Interviewer: The target is a GCN5-related N-acetyltransferase from Ruminococcus. What is the site like?

Designer: It spans helices, loops and strands, mixing arginines and glutamates with threonines and hydrophobic patches. The structures and changes in binding are all predicted, not measured.

Interviewer: The target sequence is: MNSIRLVKANAEKAVLVHRLQREAFMPLYERYRDDETSPALETVSRITERISDSDFLVIYLGDTPMGGVRIRRFENDGEVVRNISPLFIIPQYWDKGIGSEVMKVLFDTYSDADKWTLSTIEEDERNCHFYEKLGFVRTGTSTVINERMTIIGYEKRC

The starting 69-residue minibinder is: MEILEEVAPYIPFLEKHLGIKEDDIKTSQDLYFFTVRVQKFLKDNPDLDDESRKGQQRFAIVALRFFIV

Predicted structure:
Amino acid sequence: MNSIRLVKANAEKAVLVHRLQREAFMPLYERYRDDETSPALETVSRITERISDSDFLVIYLGDTPMGGVRIRRFENDGEVVRNISPLFIIPQYWDKGIGSEVMKVLFDTYSDADKWTLSTIEEDERNCHFYEKLGFVRTGTSTVINERMTIIGYEKRC
Amino acid sequence: MEILEEVAPYIPFLEKHLGIKEDDIKTSQDLYFFTVRVQKFLKDNPDLDDESRKGQQRFAIVALRFFIV
């Protein structure tokens, strides 16, 4: 049986990460047309920078790469905040419990977190339900991006 | 840093109401927490003048490119 593995990317993986990120987010970009904020439009150069300045992990099922997740560490008044930006899985592997498994591995791996944070599309109801089922709650922050979408904040206390 | 140049046009709208100056934003951590403060301020102040509201909204939109899910 193949298992989920999270492997920290290096600069040599930037093209792979870019392909996976674009493939994973393109359906959302097509739906929401968020020209200014969509991860589908990110460049290889920007992804290379993010690999160098954070834990950008590639999600493998066995030897097959299928997504990524970027984890940053912030510290605010002695509180360790772990931020997810982004988490993505290519569409072929959606709705198979993979995202939930990844998140559980992340909670164990980054056990120093006092709080997890992320931002997502409010109108993407399945994605919002996914985070809420994992114990995330809305922070009450929001930013209207265009007539189709609003980005909202989520947090989970540990 | 490159992100500072992208948000710089909108920082004056943060100074008046939140006291945030360009020199306060030095890291991605600074940008993240100041973005949260701007979002909270906008929510708590629905009667904010249109120019300040739009400028602060633009700050948040540009900053969110760097904190995207």

Each round mutates the incumbent, the best binder so far. What about Ile61Ala?

Designer: Ile61, in the binder's third helix, rests against target Glu36 and Ile145. The mutation underperforms in silico. Alanine only grazes the target, probably being too short to fill that space.

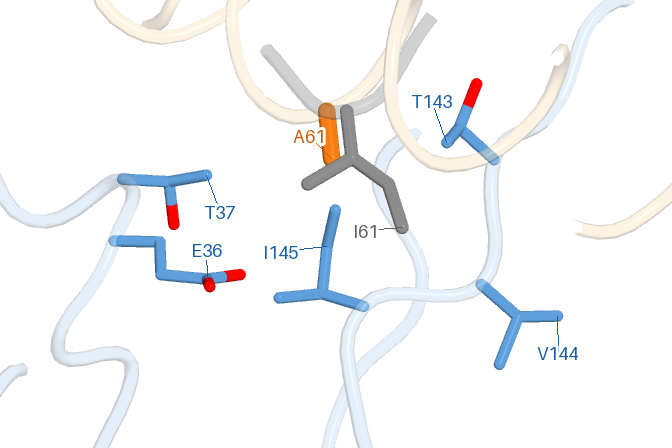
Ile61Ala, with the old side chain gray, the new one orange, and target residues, including Glu36 and Ile145, blue. Each close-up shows one of several predicted models, with close polar atoms joined by dashes; only those that persist from model to model count as bonds in the text.

Interviewer: And Phe33Asn, in the second helix?

Designer: Phe33 lies against target Phe74 and Asn76. The calculation disfavors the change. Asparagine hydrogen-bonds to Asn76, but that apparently cannot replace the aromatic packing.

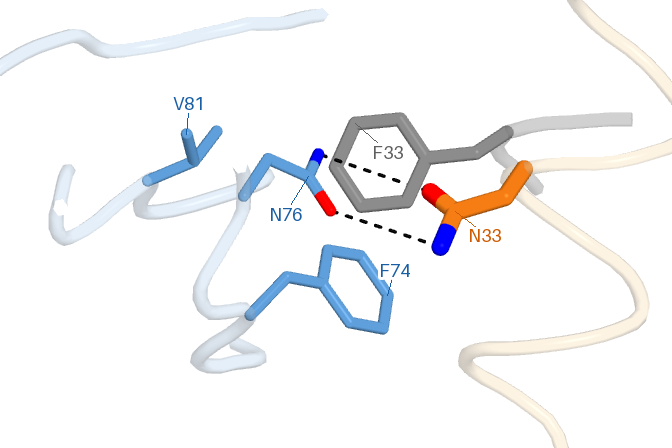
Phe33Asn beside target Phe74 and Asn76.

Interviewer: What does Ala60Trp do?

Designer: Ala60, in the third helix, just brushes target Thr143. Tryptophan comes out far behind in the prediction. No reliable binding pose emerges, perhaps because there is no room for its rings.

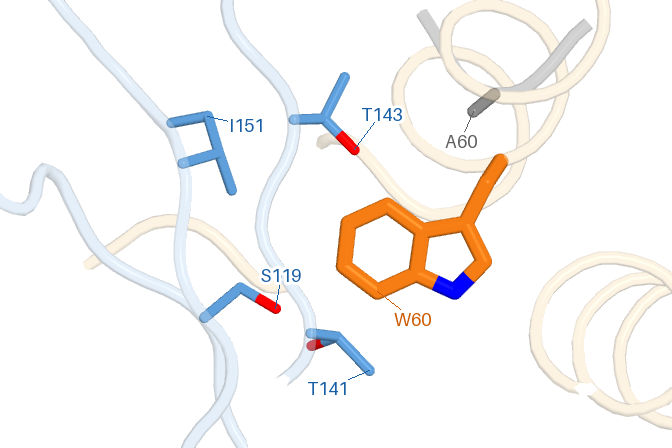
Ala60Trp near target Thr141, Thr143 and Ile151.

Interviewer: How about Gln29Tyr?

Designer: Gln29, in the second helix, contacts target Phe74 and hydrogen-bonds to the Glu75 backbone. Tyrosine is predicted to be strongly deleterious. The binder's placement becomes uncertain, so losing that hydrogen bond is only a possible cause.

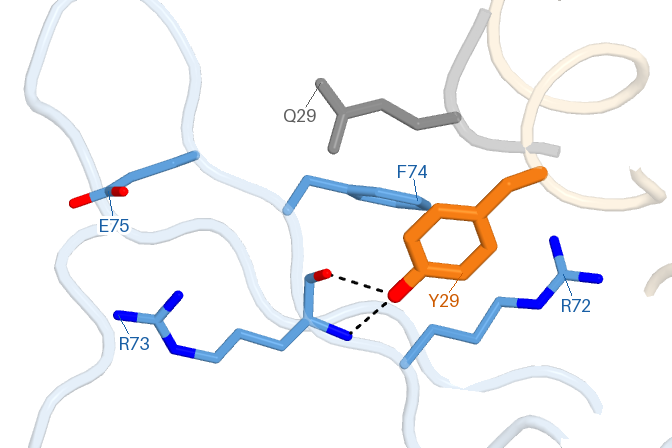
Gln29Tyr beside target Phe74 and Glu75.

Interviewer: And Arg65Ile, in the third helix?

Designer: Arg65 leans on target Glu36 and Thr37, near the like-charged Arg46, and its backbone hydrogen-bonds to Arg50. Isoleucine underperforms in silico. It hardly reaches the target, and binder Ile61 and Val69 lose packing, which probably outweighs any relief from repulsion.

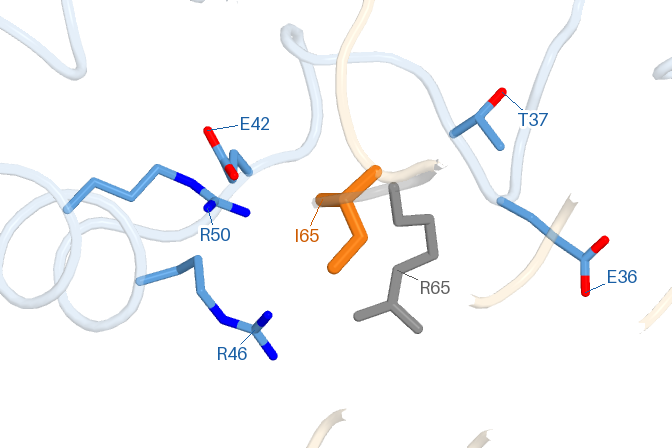
Arg65Ile among target Glu36, Thr37, Arg46 and Arg50.

Interviewer: What happens with Lys43Asn?

Designer: Lys43, in the second helix, hydrogen-bonds to the backbone of target Gly140. Asparagine is favored by the calculation and joins the incumbent. It keeps that bond, while binder Val69 loses contact with target Leu118. The contacts do not explain the gain.

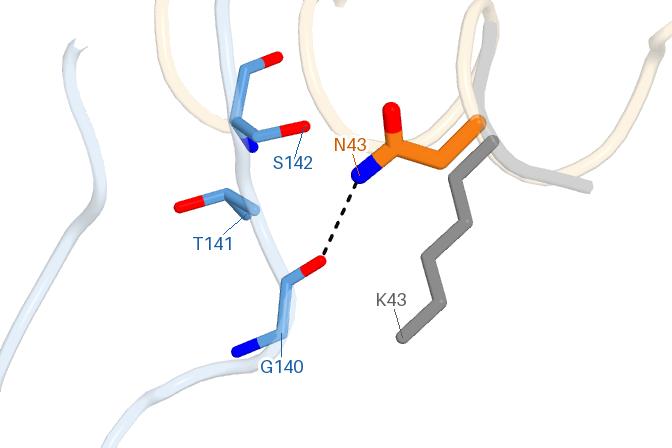
Lys43Asn beside target Gly140 and Thr141.

Interviewer: On that background, Gln57Met?

Designer: Gln57, in the third helix, has no lasting target contact. Methionine comes out behind in the prediction. It skims target Val144, and binder Val69 gains a backbone hydrogen bond with target Ser119, leaving the reason unclear.

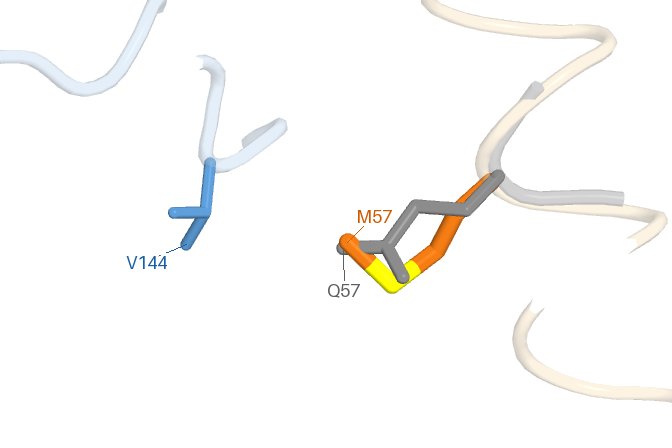
Gln57Met near target Val144.

Interviewer: What about Val69Glu, at the binder's tail?

Designer: Val69 now sits against target Pro39 and Glu42, its backbone bonded to Arg50. The mutation is predicted to be deleterious. Glutamate relocates to target Thr120 and pairs backbones with Ser119, where its charge may be poorly accommodated.

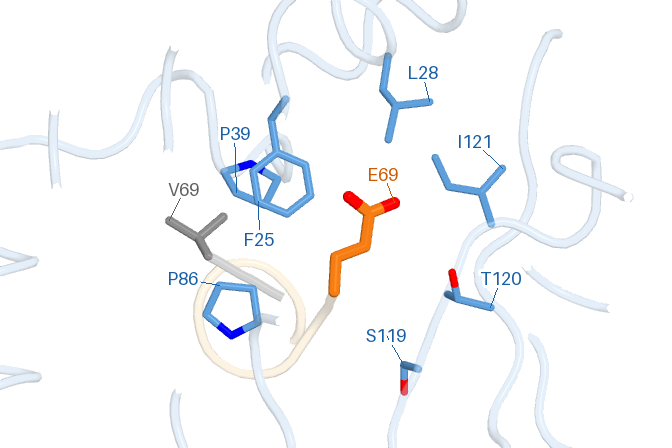
Val69Glu, with the old binder overlaid on the new pose, near target Pro39, Ser119 and Thr120.

Interviewer: And Gln29Leu?

Designer: Gln29 still meets target Phe74 and the Glu75 backbone. Leucine is heavily disfavored by the calculation, with no dependable pose. Together with tyrosine, this suggests that glutamine's shape and amide matter here.

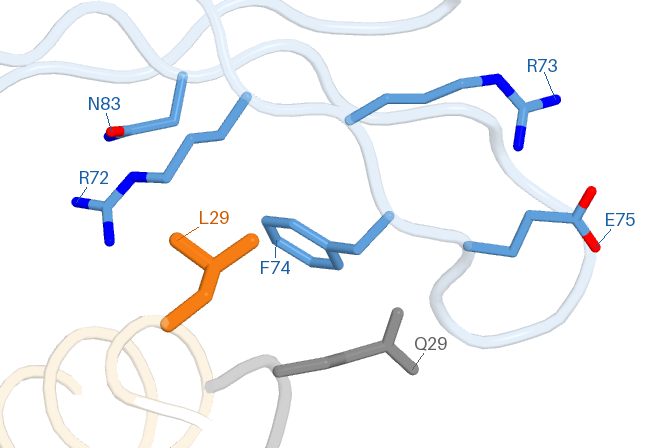
Gln29Leu beside target Phe74 and Glu75.

Interviewer: How does Val69Thr fare?

Designer: Valine again starts against target Pro39 and Glu42. Threonine outperforms it in silico and is carried forward. It settles against target Pro86 and Leu118 and hydrogen-bonds to the Leu87 backbone, while its own backbone bonds to Ser119 and Thr120. A small, uncharged side chain with a hydroxyl seems to suit this niche, although binder Asn43 loses its bond to target Gly140.

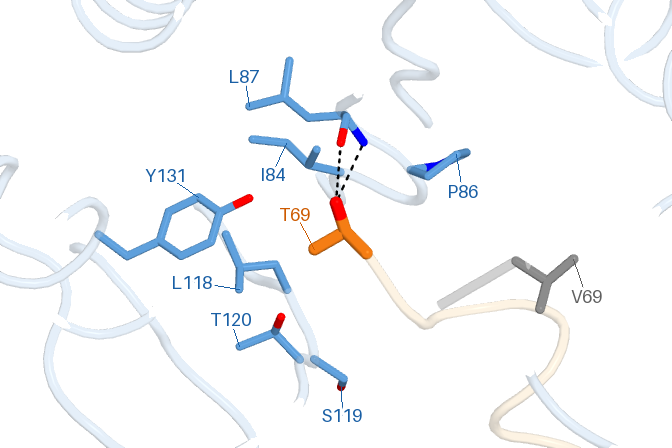
Val69Thr, with the old binder overlaid on the new pose, near target Pro86, Leu87 and Leu118.

Interviewer: What of Leu64Val, in the third helix?

Designer: Leu64 nestles against target Thr143 and Ile151. The calculation disfavors valine. It makes only glancing contacts, and binder Ile61 and Ile68 lose some packing, so leucine's reach probably matters.

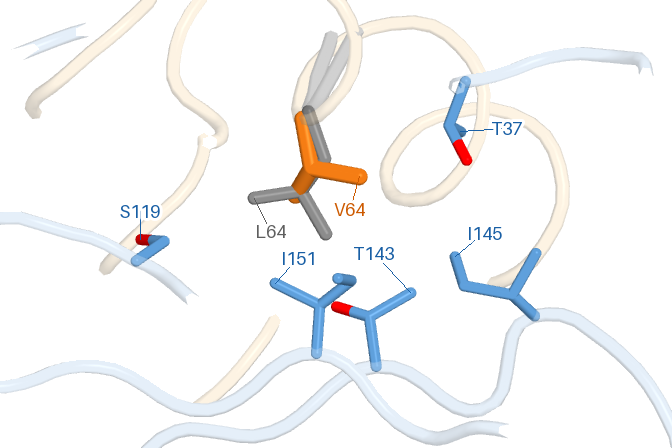
Leu64Val near target Thr143 and Ile151.

Interviewer: And Ile68Tyr, in the tail?

Designer: Ile68 touches target Thr37, Pro39 and Ile151. Tyrosine underperforms in silico. It keeps Ile151 but shifts toward Ser119, Thr120 and Ile121, while binder Thr69 loses its hold on target Leu87 and Leu118. The ring may dislodge its neighbor.

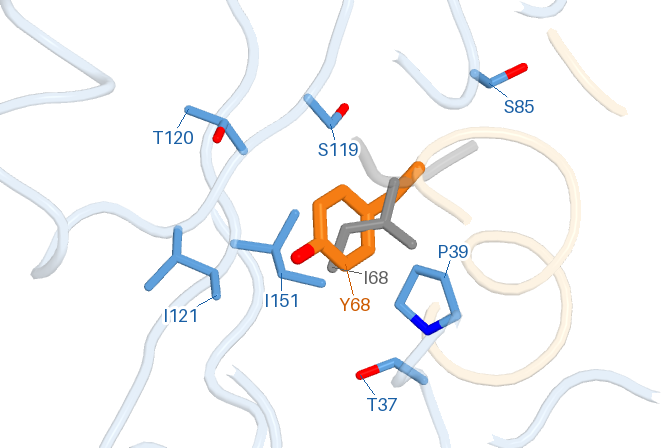
Ile68Tyr among target Pro39, Ser119, Ile121 and Ile151.

Interviewer: What does the round with Phe66Asp show?

Designer: Phe66, in the third helix, lies on target Arg46, its backbone bonded to Arg72. Aspartate comes out far ahead in the prediction and enters the incumbent. It forms salt bridges with target Arg50, Arg70 and Arg72, and its backbone hydrogen-bonds to Arg70, Arg72 and Ser85. A carboxylate likely complements this positive cluster much better than a phenyl ring.

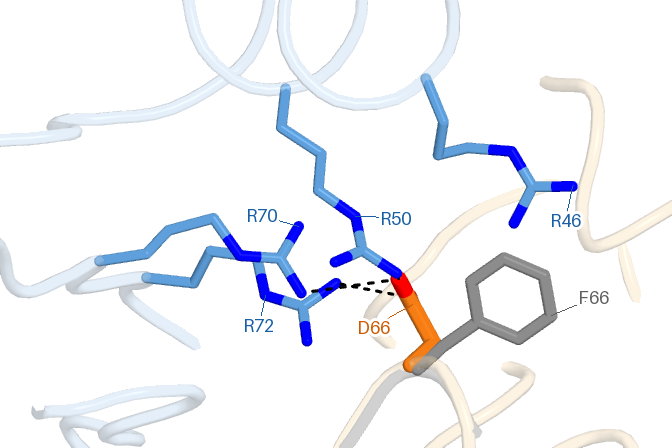
Phe66Asp among target Arg46, Arg50, Arg70 and Arg72.

Interviewer: How about Val36Ser, in the second helix?

Designer: Val36 scarcely reaches target Thr141. Serine is predicted to be neutral, so valine stays. The new side chain has no persistent target contact, suggesting little is at stake.

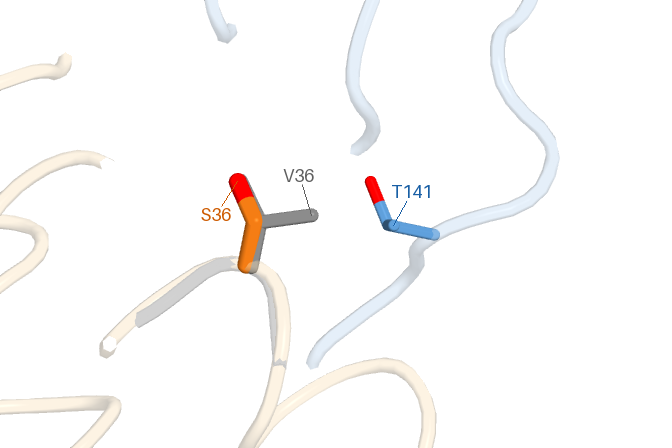
Val36Ser near target Thr141.

Interviewer: And Glu2Gln, in the first helix?

Designer: Glu2 forms a salt bridge with target Arg46 but lies near the like-charged Glu49. Glutamine comes out level in the prediction and is not kept. It touches both and hydrogen-bonds to Arg46, so lost attraction and relieved repulsion may cancel.

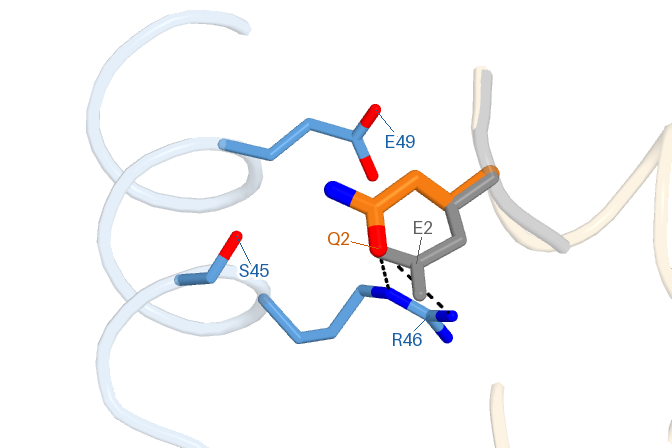
Glu2Gln beside target Arg46 and Glu49.

Interviewer: What about Val36Leu?

Designer: Valine has only its faint contact with target Thr141. The calculation neither favors nor disfavors leucine, and the incumbent stands. Leucine finds no steady partner either, consistent with a peripheral position.

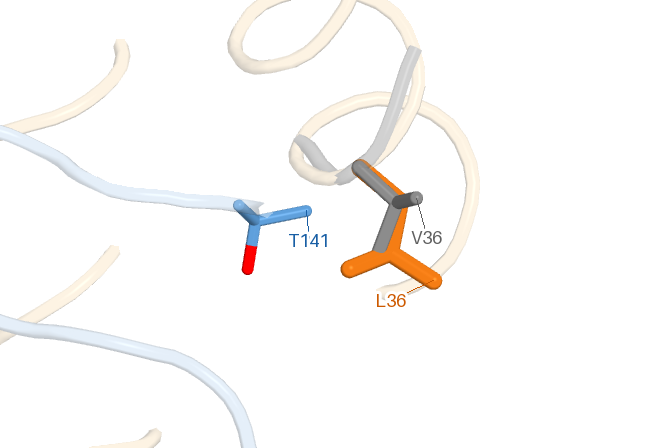
Val36Leu near target Thr141.

Interviewer: And Gln39His, in the second helix?

Designer: Gln39 rests on target Thr141 and hydrogen-bonds to Thr143. Histidine greatly underperforms in silico, despite retaining both interactions. Binder Ile61 and Ile68 lose some packing, hinting at a shifted fit, but the contacts do not explain so large a drop.

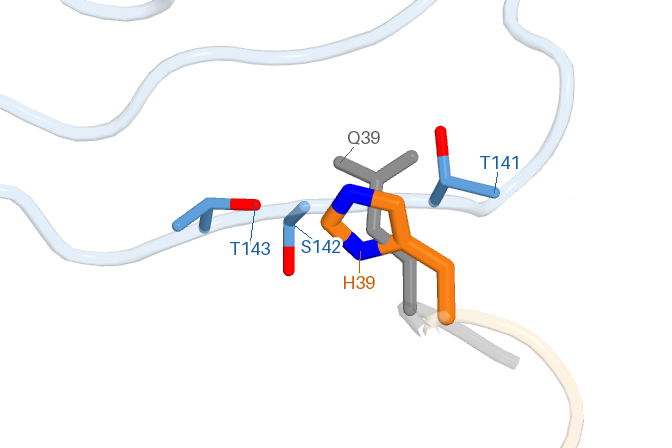
Gln39His beside target Thr141 and Thr143.

Interviewer: What happens with Tyr32Phe?

Designer: Tyr32, in the same helix, lies against target Phe74 and Thr117, hydrogen-bonding to the latter. The mutation is predicted to be neutral and is not adopted. Phenylalanine preserves the packing, so the hydroxyl appears dispensable.

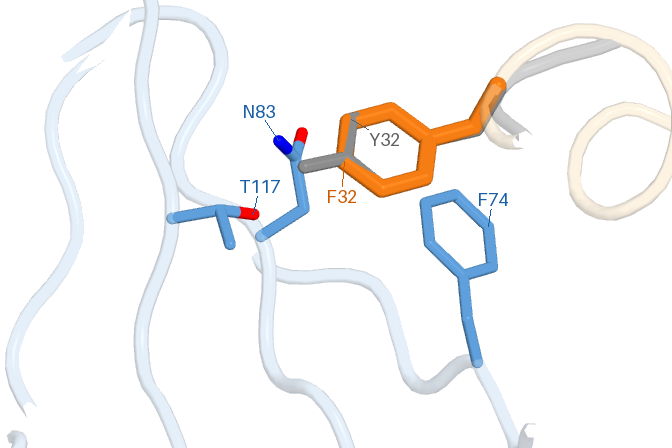
Tyr32Phe beside target Phe74 and Thr117.

Interviewer: Which design leads overall?

Designer: Lys43Asn + Phe66Asp + Val69Thr far outperforms the start in silico, with a confidently predicted interface. Its sequence is: MEILEEVAPYIPFLEKHLGIKEDDIKTSQDLYFFTVRVQKFLNDNPDLDDESRKGQQRFAIVALRDFIT

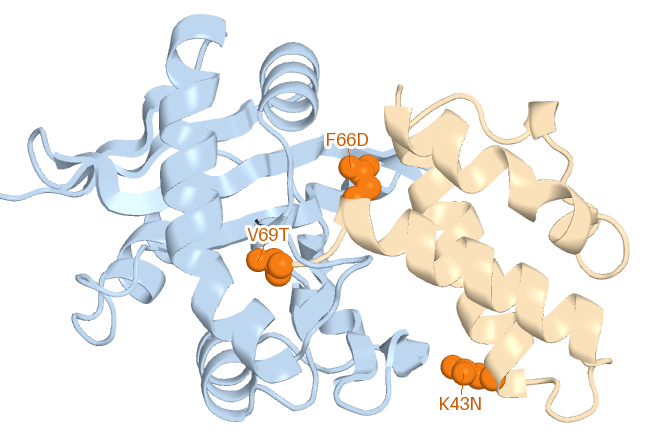
The final complex, with the target pale blue, the binder pale orange, and the side chains of Lys43Asn + Phe66Asp + Val69Thr as orange spheres.

Interviewer: So what does this target want from a binder?

Designer: The predictions favor aspartate at binder position 66, facing the target's arginine cluster, and threonine at 69, reaching the backbone of target Leu87. They also prefer asparagine to lysine at 43, for unclear reasons.

They favor keeping the binder's existing packing: Ile61, Leu64, Arg65 and Ile68 along the third helix and tail, and aromatic rings at 32 and 33 against target Phe74. Glutamine is preferred at 29 and 39, where it both packs and hydrogen-bonds. Positions 2 and 36 tolerate the substitutions tried.

They disfavor shortening 61 or 64, large rings at 60 or 68, methionine at 57 and glutamate at 69. Negative charge thus appears to help where target arginines surround it, rather than across the whole site.